# Designing a minibinder against the flagellar secretion chaperone FliS

The target is FliS from a Syntrophomonadaceae bacterium.

Target sequence: MNMSARVYDQYRRTAIETVSPGKLLIMLYDGAIKNINTAIAAINNKDFNGAHNDIIKTQDIIVELMSTLNMDYDISKNLYSLYDYMMNRLIEANLNKDTAILEEVGGFLRELRDTWDQVVKQQGNTTSRTSAASLSVKG

Starting minibinder: DDDDGSVDGQLRRARRFFQYLAEMGFADVFSQFDIFPLRIFIRLLEIVVDSVENNDSLSRETKEEYVSALDEFIDFLEDILARKERQ

Modelled complex:
Amino acid sequence: MNMSARVYDQYRRTAIETVSPGKLLIMLYDGAIKNINTAIAAINNKDFNGAHNDIIKTQDIIVELMSTLNMDYDISKNLYSLYDYMMNRLIEANLNKDTAILEEVGGFLRELRDTWDQVVKQQGNTTSRTSAASLSVKG
Amino acid sequence: DDDDGSVDGQLRRARRFFQYLAEMGFADVFSQFDIFPLRIFIRLLEIVVDSVENNDSLSRETKEEYVSALDEFIDFLEDILARKERQ
Repeated sequence: MNMSARVYDQYRRTAIETVSPGKLLIMLYDGAIKNINTAIAAINNKDFNGAHNDIIKTQDIIVELMSTLNMDYDISKNLYSLYDYMMNRLIEANLNKDTAILEEVGGFLRELRDTWDQVVKQQGNTTSRTSAASLSVKG
Repeated sequence: DDDDGSVDGQLRRARRFFQYLAEMGFADVFSQFDIFPLRIFIRLLEIVVDSVENNDSLSRETKEEYVSALDEFIDFLEDILARKERQ
């Protein structure tokens, strides 16, 4: 039995876990934010090797997101530039052990996380359906 | 199969979801965002543009490249936002 094909088909067709996949993306951003916060604490404790490792973990997440972009689409180039700037800032933070830059990148990631949190909440709440003229198709 | 509760399993599912969005061409994805998440994302891009412009470690040419790409992104999202607000 091909469980991967069954799970993939269910995900695509029914979107049963559409909220769950979006929540998983939120978890990815939350993980990156936690790594940044741990790196800041490590720098404040002069644990520069620990800070380096936590910054690298954050970069690994961003690189993974960048690697999924389909550059045939113009908007992917714009999104790539956003992630690329974050990588530039993280490299500088790591070289200089600069916690202010880490806090800045953490802020960028929190805004990304909050964007997807709102998207997931709106889909989970079945975005407003009150229209005098129309009904939407469910499911 | 992998336990959906494990951190590694959840990261793999999030990666597949992001890959799915990228394969759809994010333009279609952003057009489906409601007004509020669009505004949050535009605000983020404006904050990042400000960070680029104040970054003394970047050459003028590199700043211009980042700002140009980010401003295009803002313009794209603002077009979507404007259409939704006029419905």

Every structure and outcome here comes from computation, and none from an experiment.

## The connecting loops and helix 3

Would D1S+A22S+L45N be preferred over the starting design for engaging FliS? No, the start is predicted to bind far better and remains the running best. The binder's Leu45 rests against target Leu82, and a polar asparagine may suit that greasy spot poorly. The variant cannot be placed reliably, however, and no single mutation can be blamed.

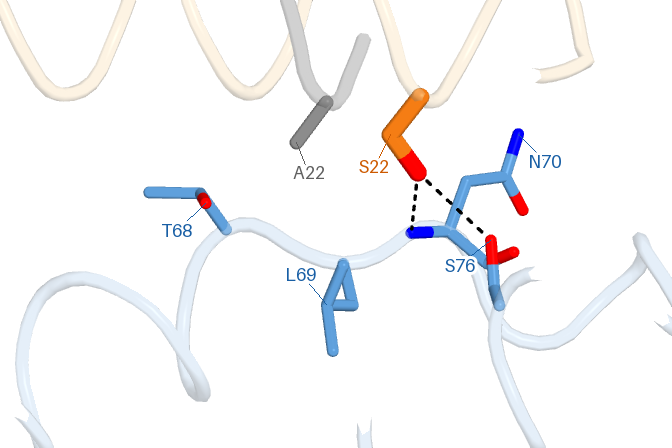
A22S, with the old side chain in gray, the new one in orange, and target Thr68, Leu69, Asn70 and Ser76 in blue. Throughout, dashed lines are the polar contacts of just the one model drawn; the description keeps to bonds found in a majority of the models.

Is E23V+A27E+D34W predicted to strengthen or weaken binding? To weaken it greatly, so the start stays. Beforehand, binder Glu23 makes a backbone hydrogen bond to target Tyr73, Ala27 grazes target Ile75, and Asp34 lies against target Gln122. The variant has no dependable binding mode, so its contacts cannot explain the loss.

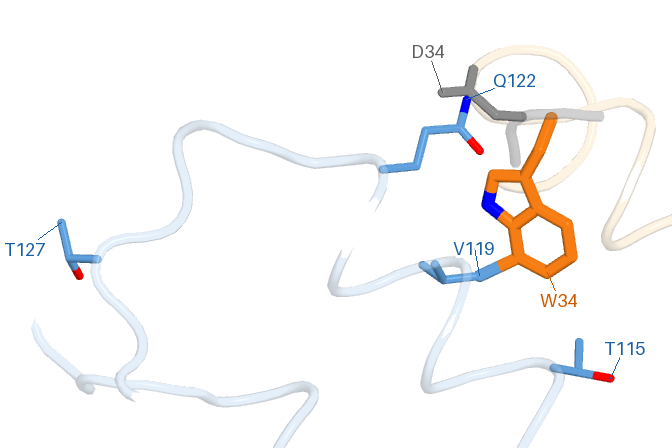
D34W, shown with target Thr115, Val119 and Gln122.

Does E23P+F33L+L44F affect how the binder holds its target? It seems to: predicted binding improves, and this becomes the running best. The binder's Phe44 keeps leucine's contacts with target Phe108, Glu111 and Leu112 and adds Leu82, so the ring may fill this largely hydrophobic patch better. Pro23 loses the bond to target Tyr73, Leu33 lets go of target Trp116, and the binder shifts, leaving the credit with the three mutations together.

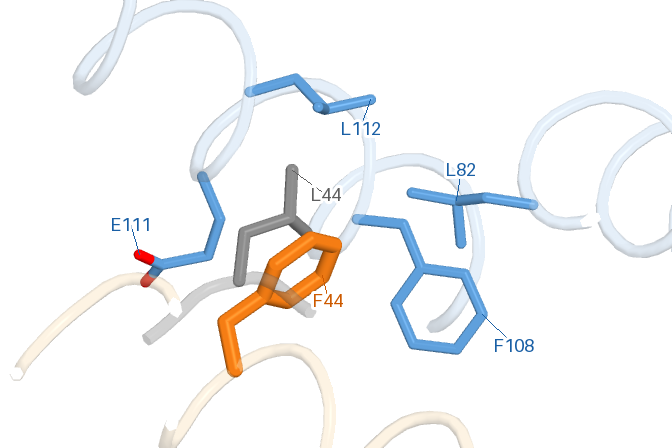
L44F among target Leu82, Phe108, Glu111 and Leu112.

## Helix 4 and the other helices

Should we expect L33V+I40A+L70I+F73R to improve, impair or maintain binding? It likely impairs it severely, and the set is dropped. In the running best, binder Phe73 lies against target Ile75, Asn78 and Leu79, while Leu70 meets target Leu82. A charged arginine beside those hydrocarbon side chains could be costly, though there is no trustworthy structure of the variant to confirm it.

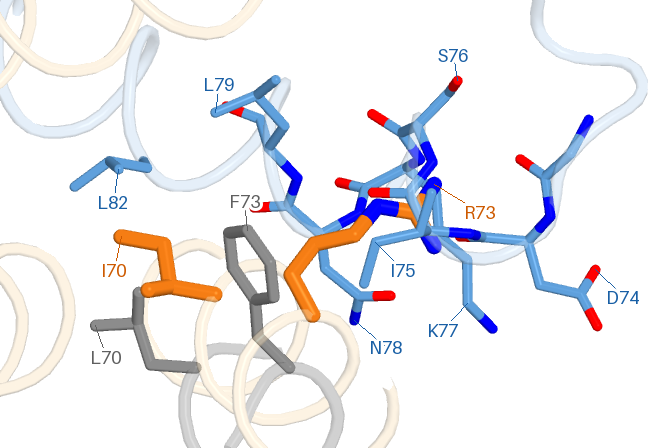
F73R+L70I laid onto the earlier design's pose, with target Ile75, Asn78, Leu79 and Leu82.

Is it correct to say that Q19H+Q32L outperforms the running best? No, it is predicted to do far worse and is set aside. The binder's Gln19 hydrogen-bonds to target Ser67, and Gln32 brushes target Val119, Gln122 and Gln123. With both replaced, no convincing complex emerges, and this trial cannot say which glutamine matters.

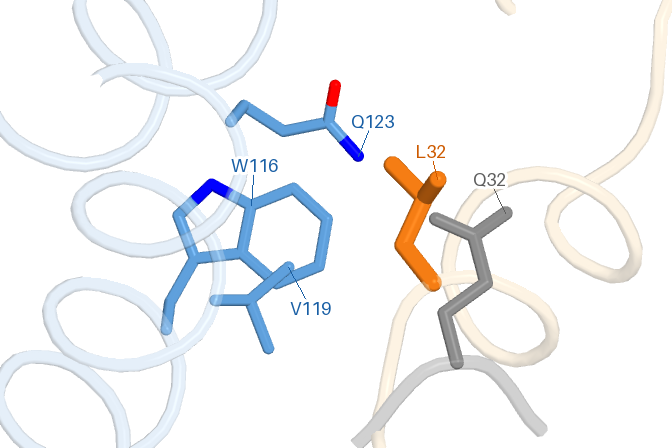
Q32L, shown with target Trp116, Val119 and Gln123.

Does I40N+Y66T+L70A favor binding or disfavor it? The prediction strongly disfavors it, and nothing is kept. The binder's Tyr66 hydrogen-bonds to target Asp84 and leans on target Tyr85, while Leu70 covers target Leu82. Threonine and alanine are probably too short to do the same, although the variant's placement is too uncertain to check.

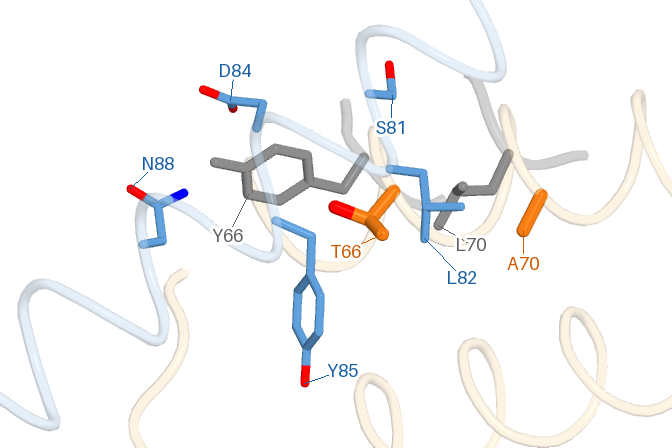
Y66T+L70A, shown with target Leu82, Asp84 and Tyr85.

## Helices 1 and 3 and their surroundings

Would A14L+P37G+I40R be preferred over the running best? Yes, it is predicted to bind far better and takes its place. Where binder Ile40 only skims target Glu111, Arg40 forms salt bridges with target Glu111 and Asp114. Leu14 reaches target Leu24, where alanine had no lasting contact, and Gly37 loosens its touch on target Gln118. Charge pairing and added hydrophobic contact are both plausible contributors, but the binder also moves and neither is isolated.

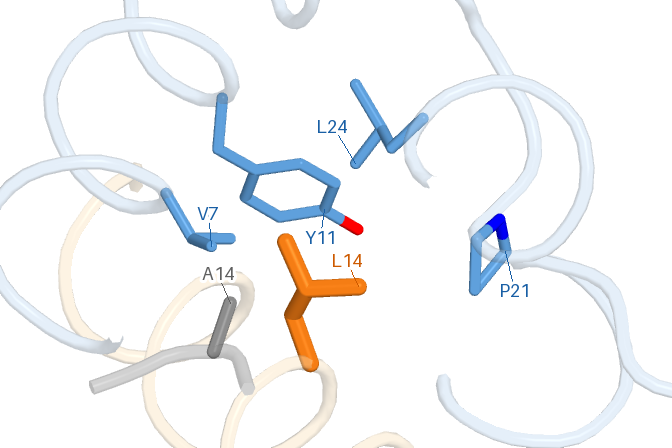
A14L, with the old binder laid onto the new pose, beside target Val7, Tyr11, Pro21 and Leu24.

Is A22M+F44L predicted to strengthen or weaken binding? To weaken it, so both mutations are discarded. Back as leucine, binder residue 44 keeps target Phe108 and Glu111 but loses Leu82 and Leu112, consistent with a patch that prefers a larger side chain. Binder residue 22 also trades target Tyr73 for Trp116 and may share the blame.

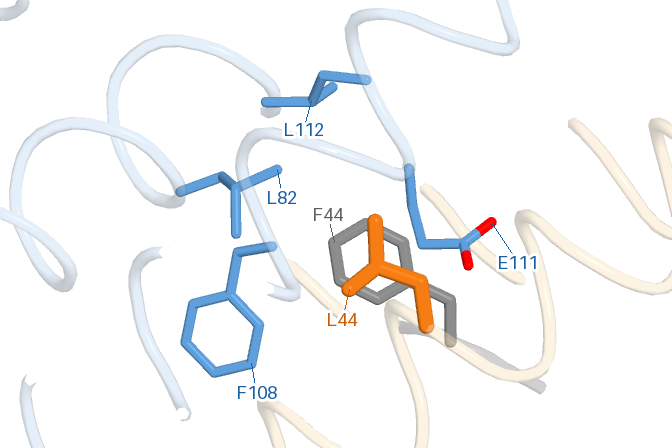
F44L among target Leu82, Phe108, Glu111 and Leu112.

Does L21Q+A22V+Y66L+E72R make a difference to binding? It seems to: computed binding weakens sharply, and the running best stands. The binder's Leu66 still meets target Tyr85 but lacks the hydroxyl to bond with target Asp84, and Arg72 loses glutamate's hydrogen bond to target Asn78. As the binder shifts, its Ala69, Leu70 and Phe73 also give up contacts, suggesting that helix 4 loosens as a whole.

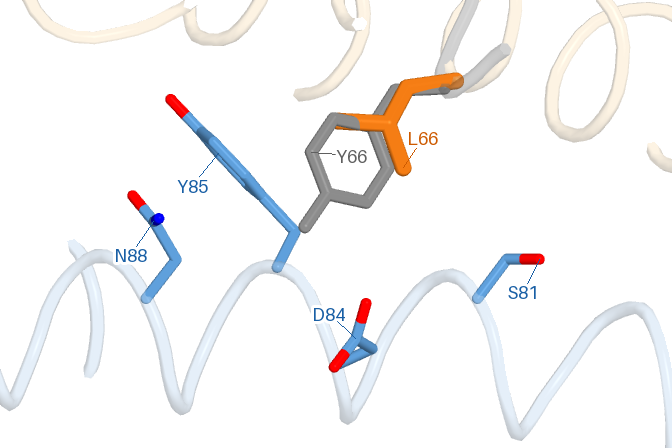
Y66L beside target Ser81, Asp84, Tyr85 and Asn88.

Will L14A+R40I+F44L improve, impair or maintain binding? It is expected to impair it greatly and is not adopted. All three mutations restore starting residues. Binder Ala14 loses target Leu24, and Ile40 cannot form the salt bridges to target Glu111 and Asp114. Leu44 again falls short of target Leu82. This supports the earlier readings without separating them.

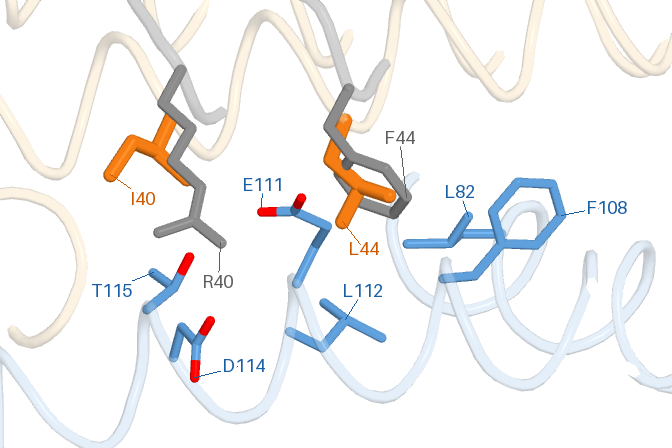
F44L+R40I, shown with target Leu82, Phe108, Glu111 and Asp114.

## Helix 2 and the wider interface

Is it fair to say that F18I+F26W outperforms the running best? Yes, it does in the prediction, and it is carried forward. The binder's Phe26 contacts only target Trp116, whereas Trp26 also reaches Tyr29, Leu79, Leu112 and Thr115 in a shifted complex. The larger ring plausibly fills this pocket well enough to offset Ile18 losing target Leu25, and binder Arg13 approaching the target's own Arg13.

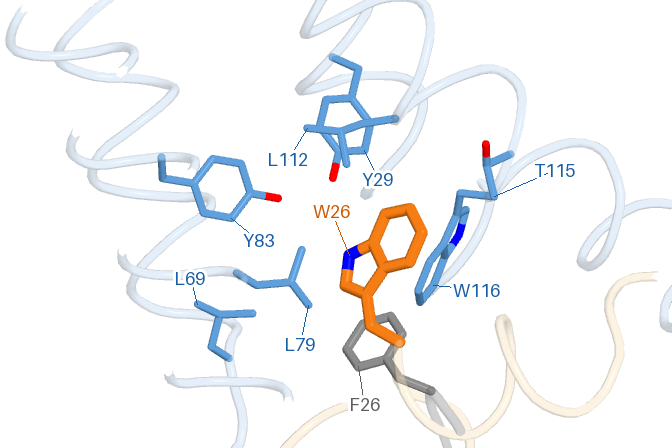
F26W among target Tyr29, Leu79, Leu112, Thr115 and Trp116.

Does L45F+L70K+E72R favor or disfavor binding? It heavily disfavors predicted binding and is rejected. Lysine replaces the binder leucine resting on target Leu82, and arginine replaces the glutamate bonded to target Asn78. Positive charge may be unwelcome at both sites, but the variant yields no reliable arrangement, and the bulkier binder Phe45 could also contribute.

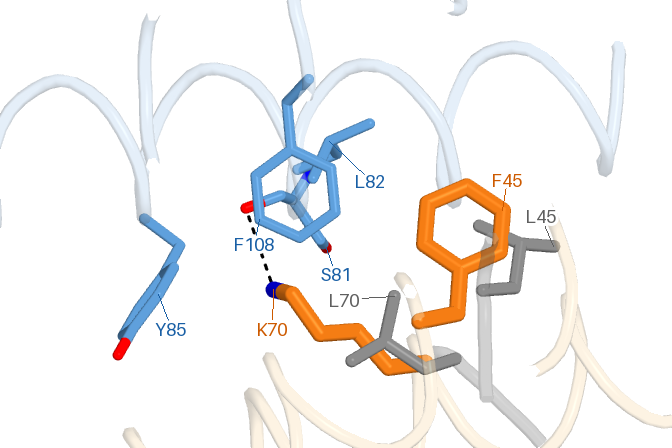
L70K+L45F, shown with target Ser81, Leu82, Tyr85 and Phe108.

Would V7P+L11R+Q19H+L21K be preferred for engaging the target? Yes, its modelled binding is better, making it the running best. Binder Arg11 turns a leucine's plain contact with target Glu64 into a salt bridge, a likely benefit, while Pro7, His19 and Lys21 make little or no contact. Elsewhere, binder Trp26 gains a hydrogen bond to target Tyr29 and Glu72 pairs with target Lys77, though Arg40 loses target Asp114. Notice that Q19H, earlier part of a losing pair, is tolerated in this setting.

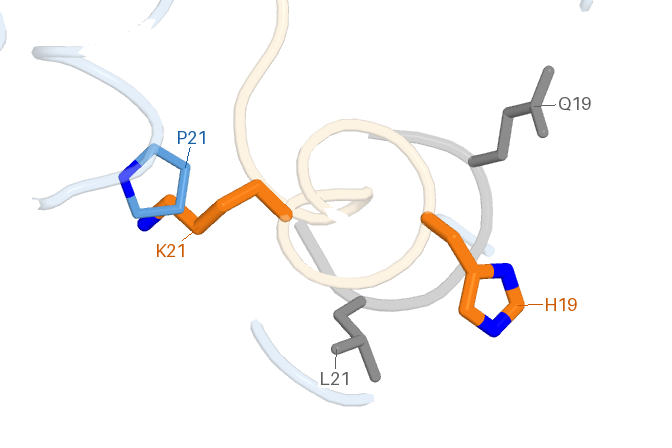
L21K+Q19H, with the old binder laid onto the new pose, and target Pro21.

Does D1N+L33I affect binding? It doesn't appear to in the prediction, so the running best is unchanged. Binder residue 1 has no stable partner either way. Ile33 keeps target Val119 and exchanges Thr115 for Gln118, which looks like an even trade between similar side chains.

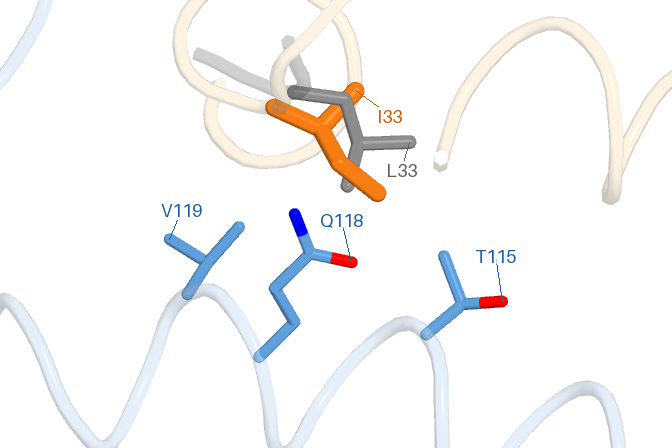
L33I beside target Thr115, Gln118 and Val119.

Is W26L+R40I+V48I+S57D likely to improve, impair or maintain binding? A large impairment is predicted, and the set is dropped. Binder Leu26 loses target Tyr29, Leu112 and Thr115, and Ile40 gives up the salt bridge to target Glu111. Asp57 puts a negative charge beside target Glu92, where serine made a hydrogen bond. Any of these could hurt, while Ile48 keeps valine's partners.

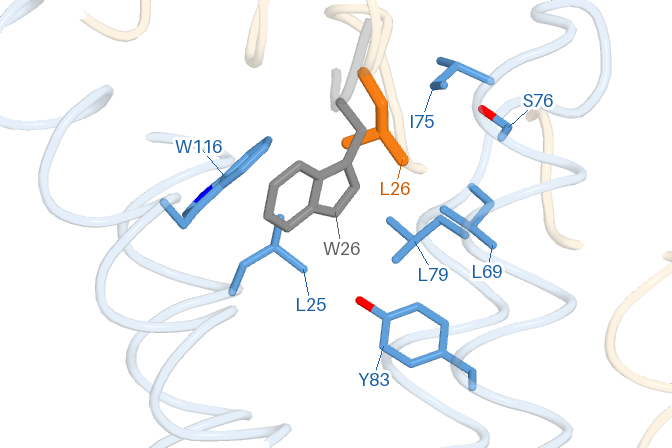
W26L, shown with target Ile75, Leu79 and Trp116.

## Around the loop before helix 2

Can we say that A22K+M24R+I47V+A69M outperforms the running best? No, predicted performance is on par, and it is not adopted. Binder Arg24 swaps methionine's contact with target Trp116 for a hydrogen bond to target Gln123. Met69 adds packing against target Lys77, Asn78 and Ser81, but neighboring Leu70 loses target Leu82. The gains and losses may simply cancel.

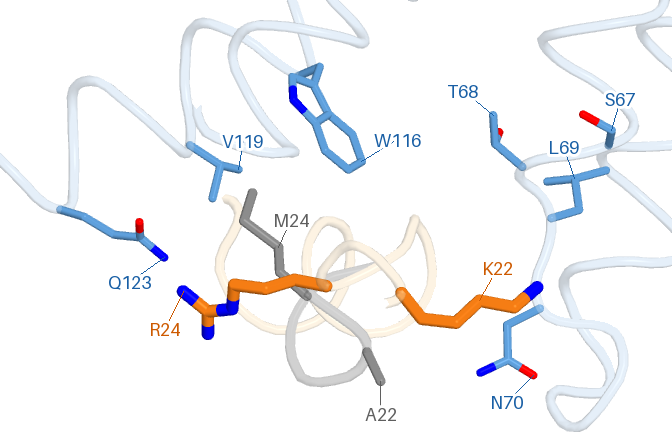
M24R+A22K, shown with target Ser67, Asn70, Trp116 and Gln123.

Does G25Y+W26L favor binding or disfavor it? It disfavors computed binding, so the running best stays. Binder Tyr25 makes only glancing contacts. Leu26 retains target Leu79 and Trp116 but loses Leu112, Thr115 and the hydrogen bond to Tyr29. Salt bridges gained elsewhere as the binder shifts apparently do not compensate, again suggesting that this pocket suits tryptophan.

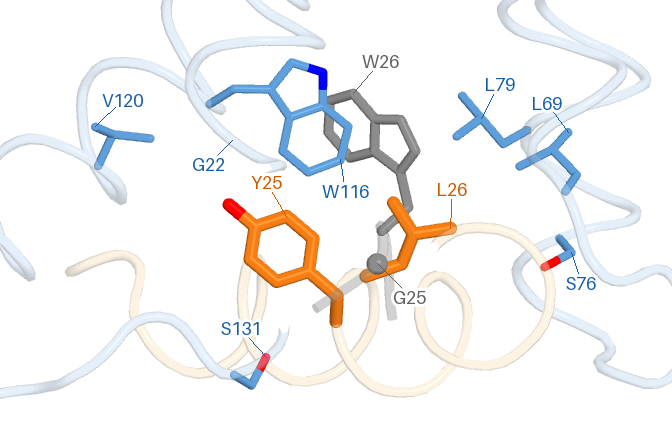
W26L+G25Y, shown with target Gly22, Leu79, Trp116 and Val120.

## What FliS wants from a binder

The best design overall carries V7P+L11R+A14L+F18I+Q19H+L21K+E23P+F26W+F33L+P37G+I40R+L44F and is predicted to bind far better than the start.

Final sequence: DDDDGSPDGQRRRLRRFIHYKAPMGWADVFSQLDIFGLRRFIRFLEIVVDSVENNDSLSRETKEEYVSALDEFIDFLEDILARKERQ

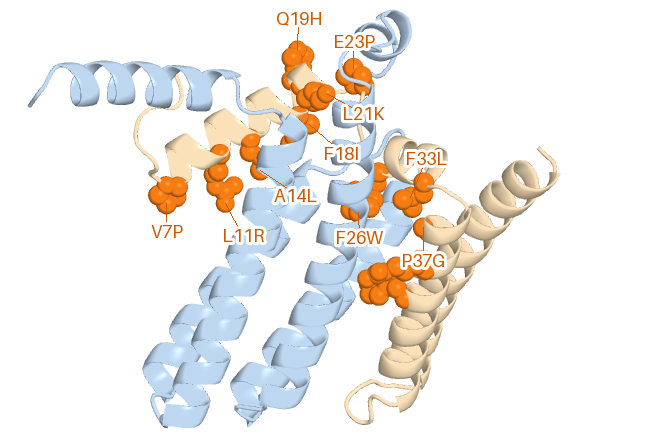
The whole final complex, with the target in pale blue, the binder in pale orange, and side chains that differ from the start as orange spheres.

The predictions favor large aromatic side chains at two binder positions. Tryptophan at 26 spans target Leu79, Leu112 and Trp116 while hydrogen-bonding to Tyr29, and phenylalanine at 44 covers target Leu82 and Phe108. The binder's Phe41, Val48, Leu70 and Phe73 extend this hydrophobic face.

Around it, they favor matched polar partners: arginine at binder positions 11 and 40 for target Glu64 and Glu111, glutamate at 72 for target Lys77 and Asn78, and tyrosine at 66 for target Asp84 and Tyr85.

They disfavor designs that shrink binder residues 26, 44 or 66, put polar or charged groups at 45, 70 or 73, reverse the charge at 72, or place an acid at 57 beside target Glu92. Because every trial changes several residues, each of these preferences remains an inference.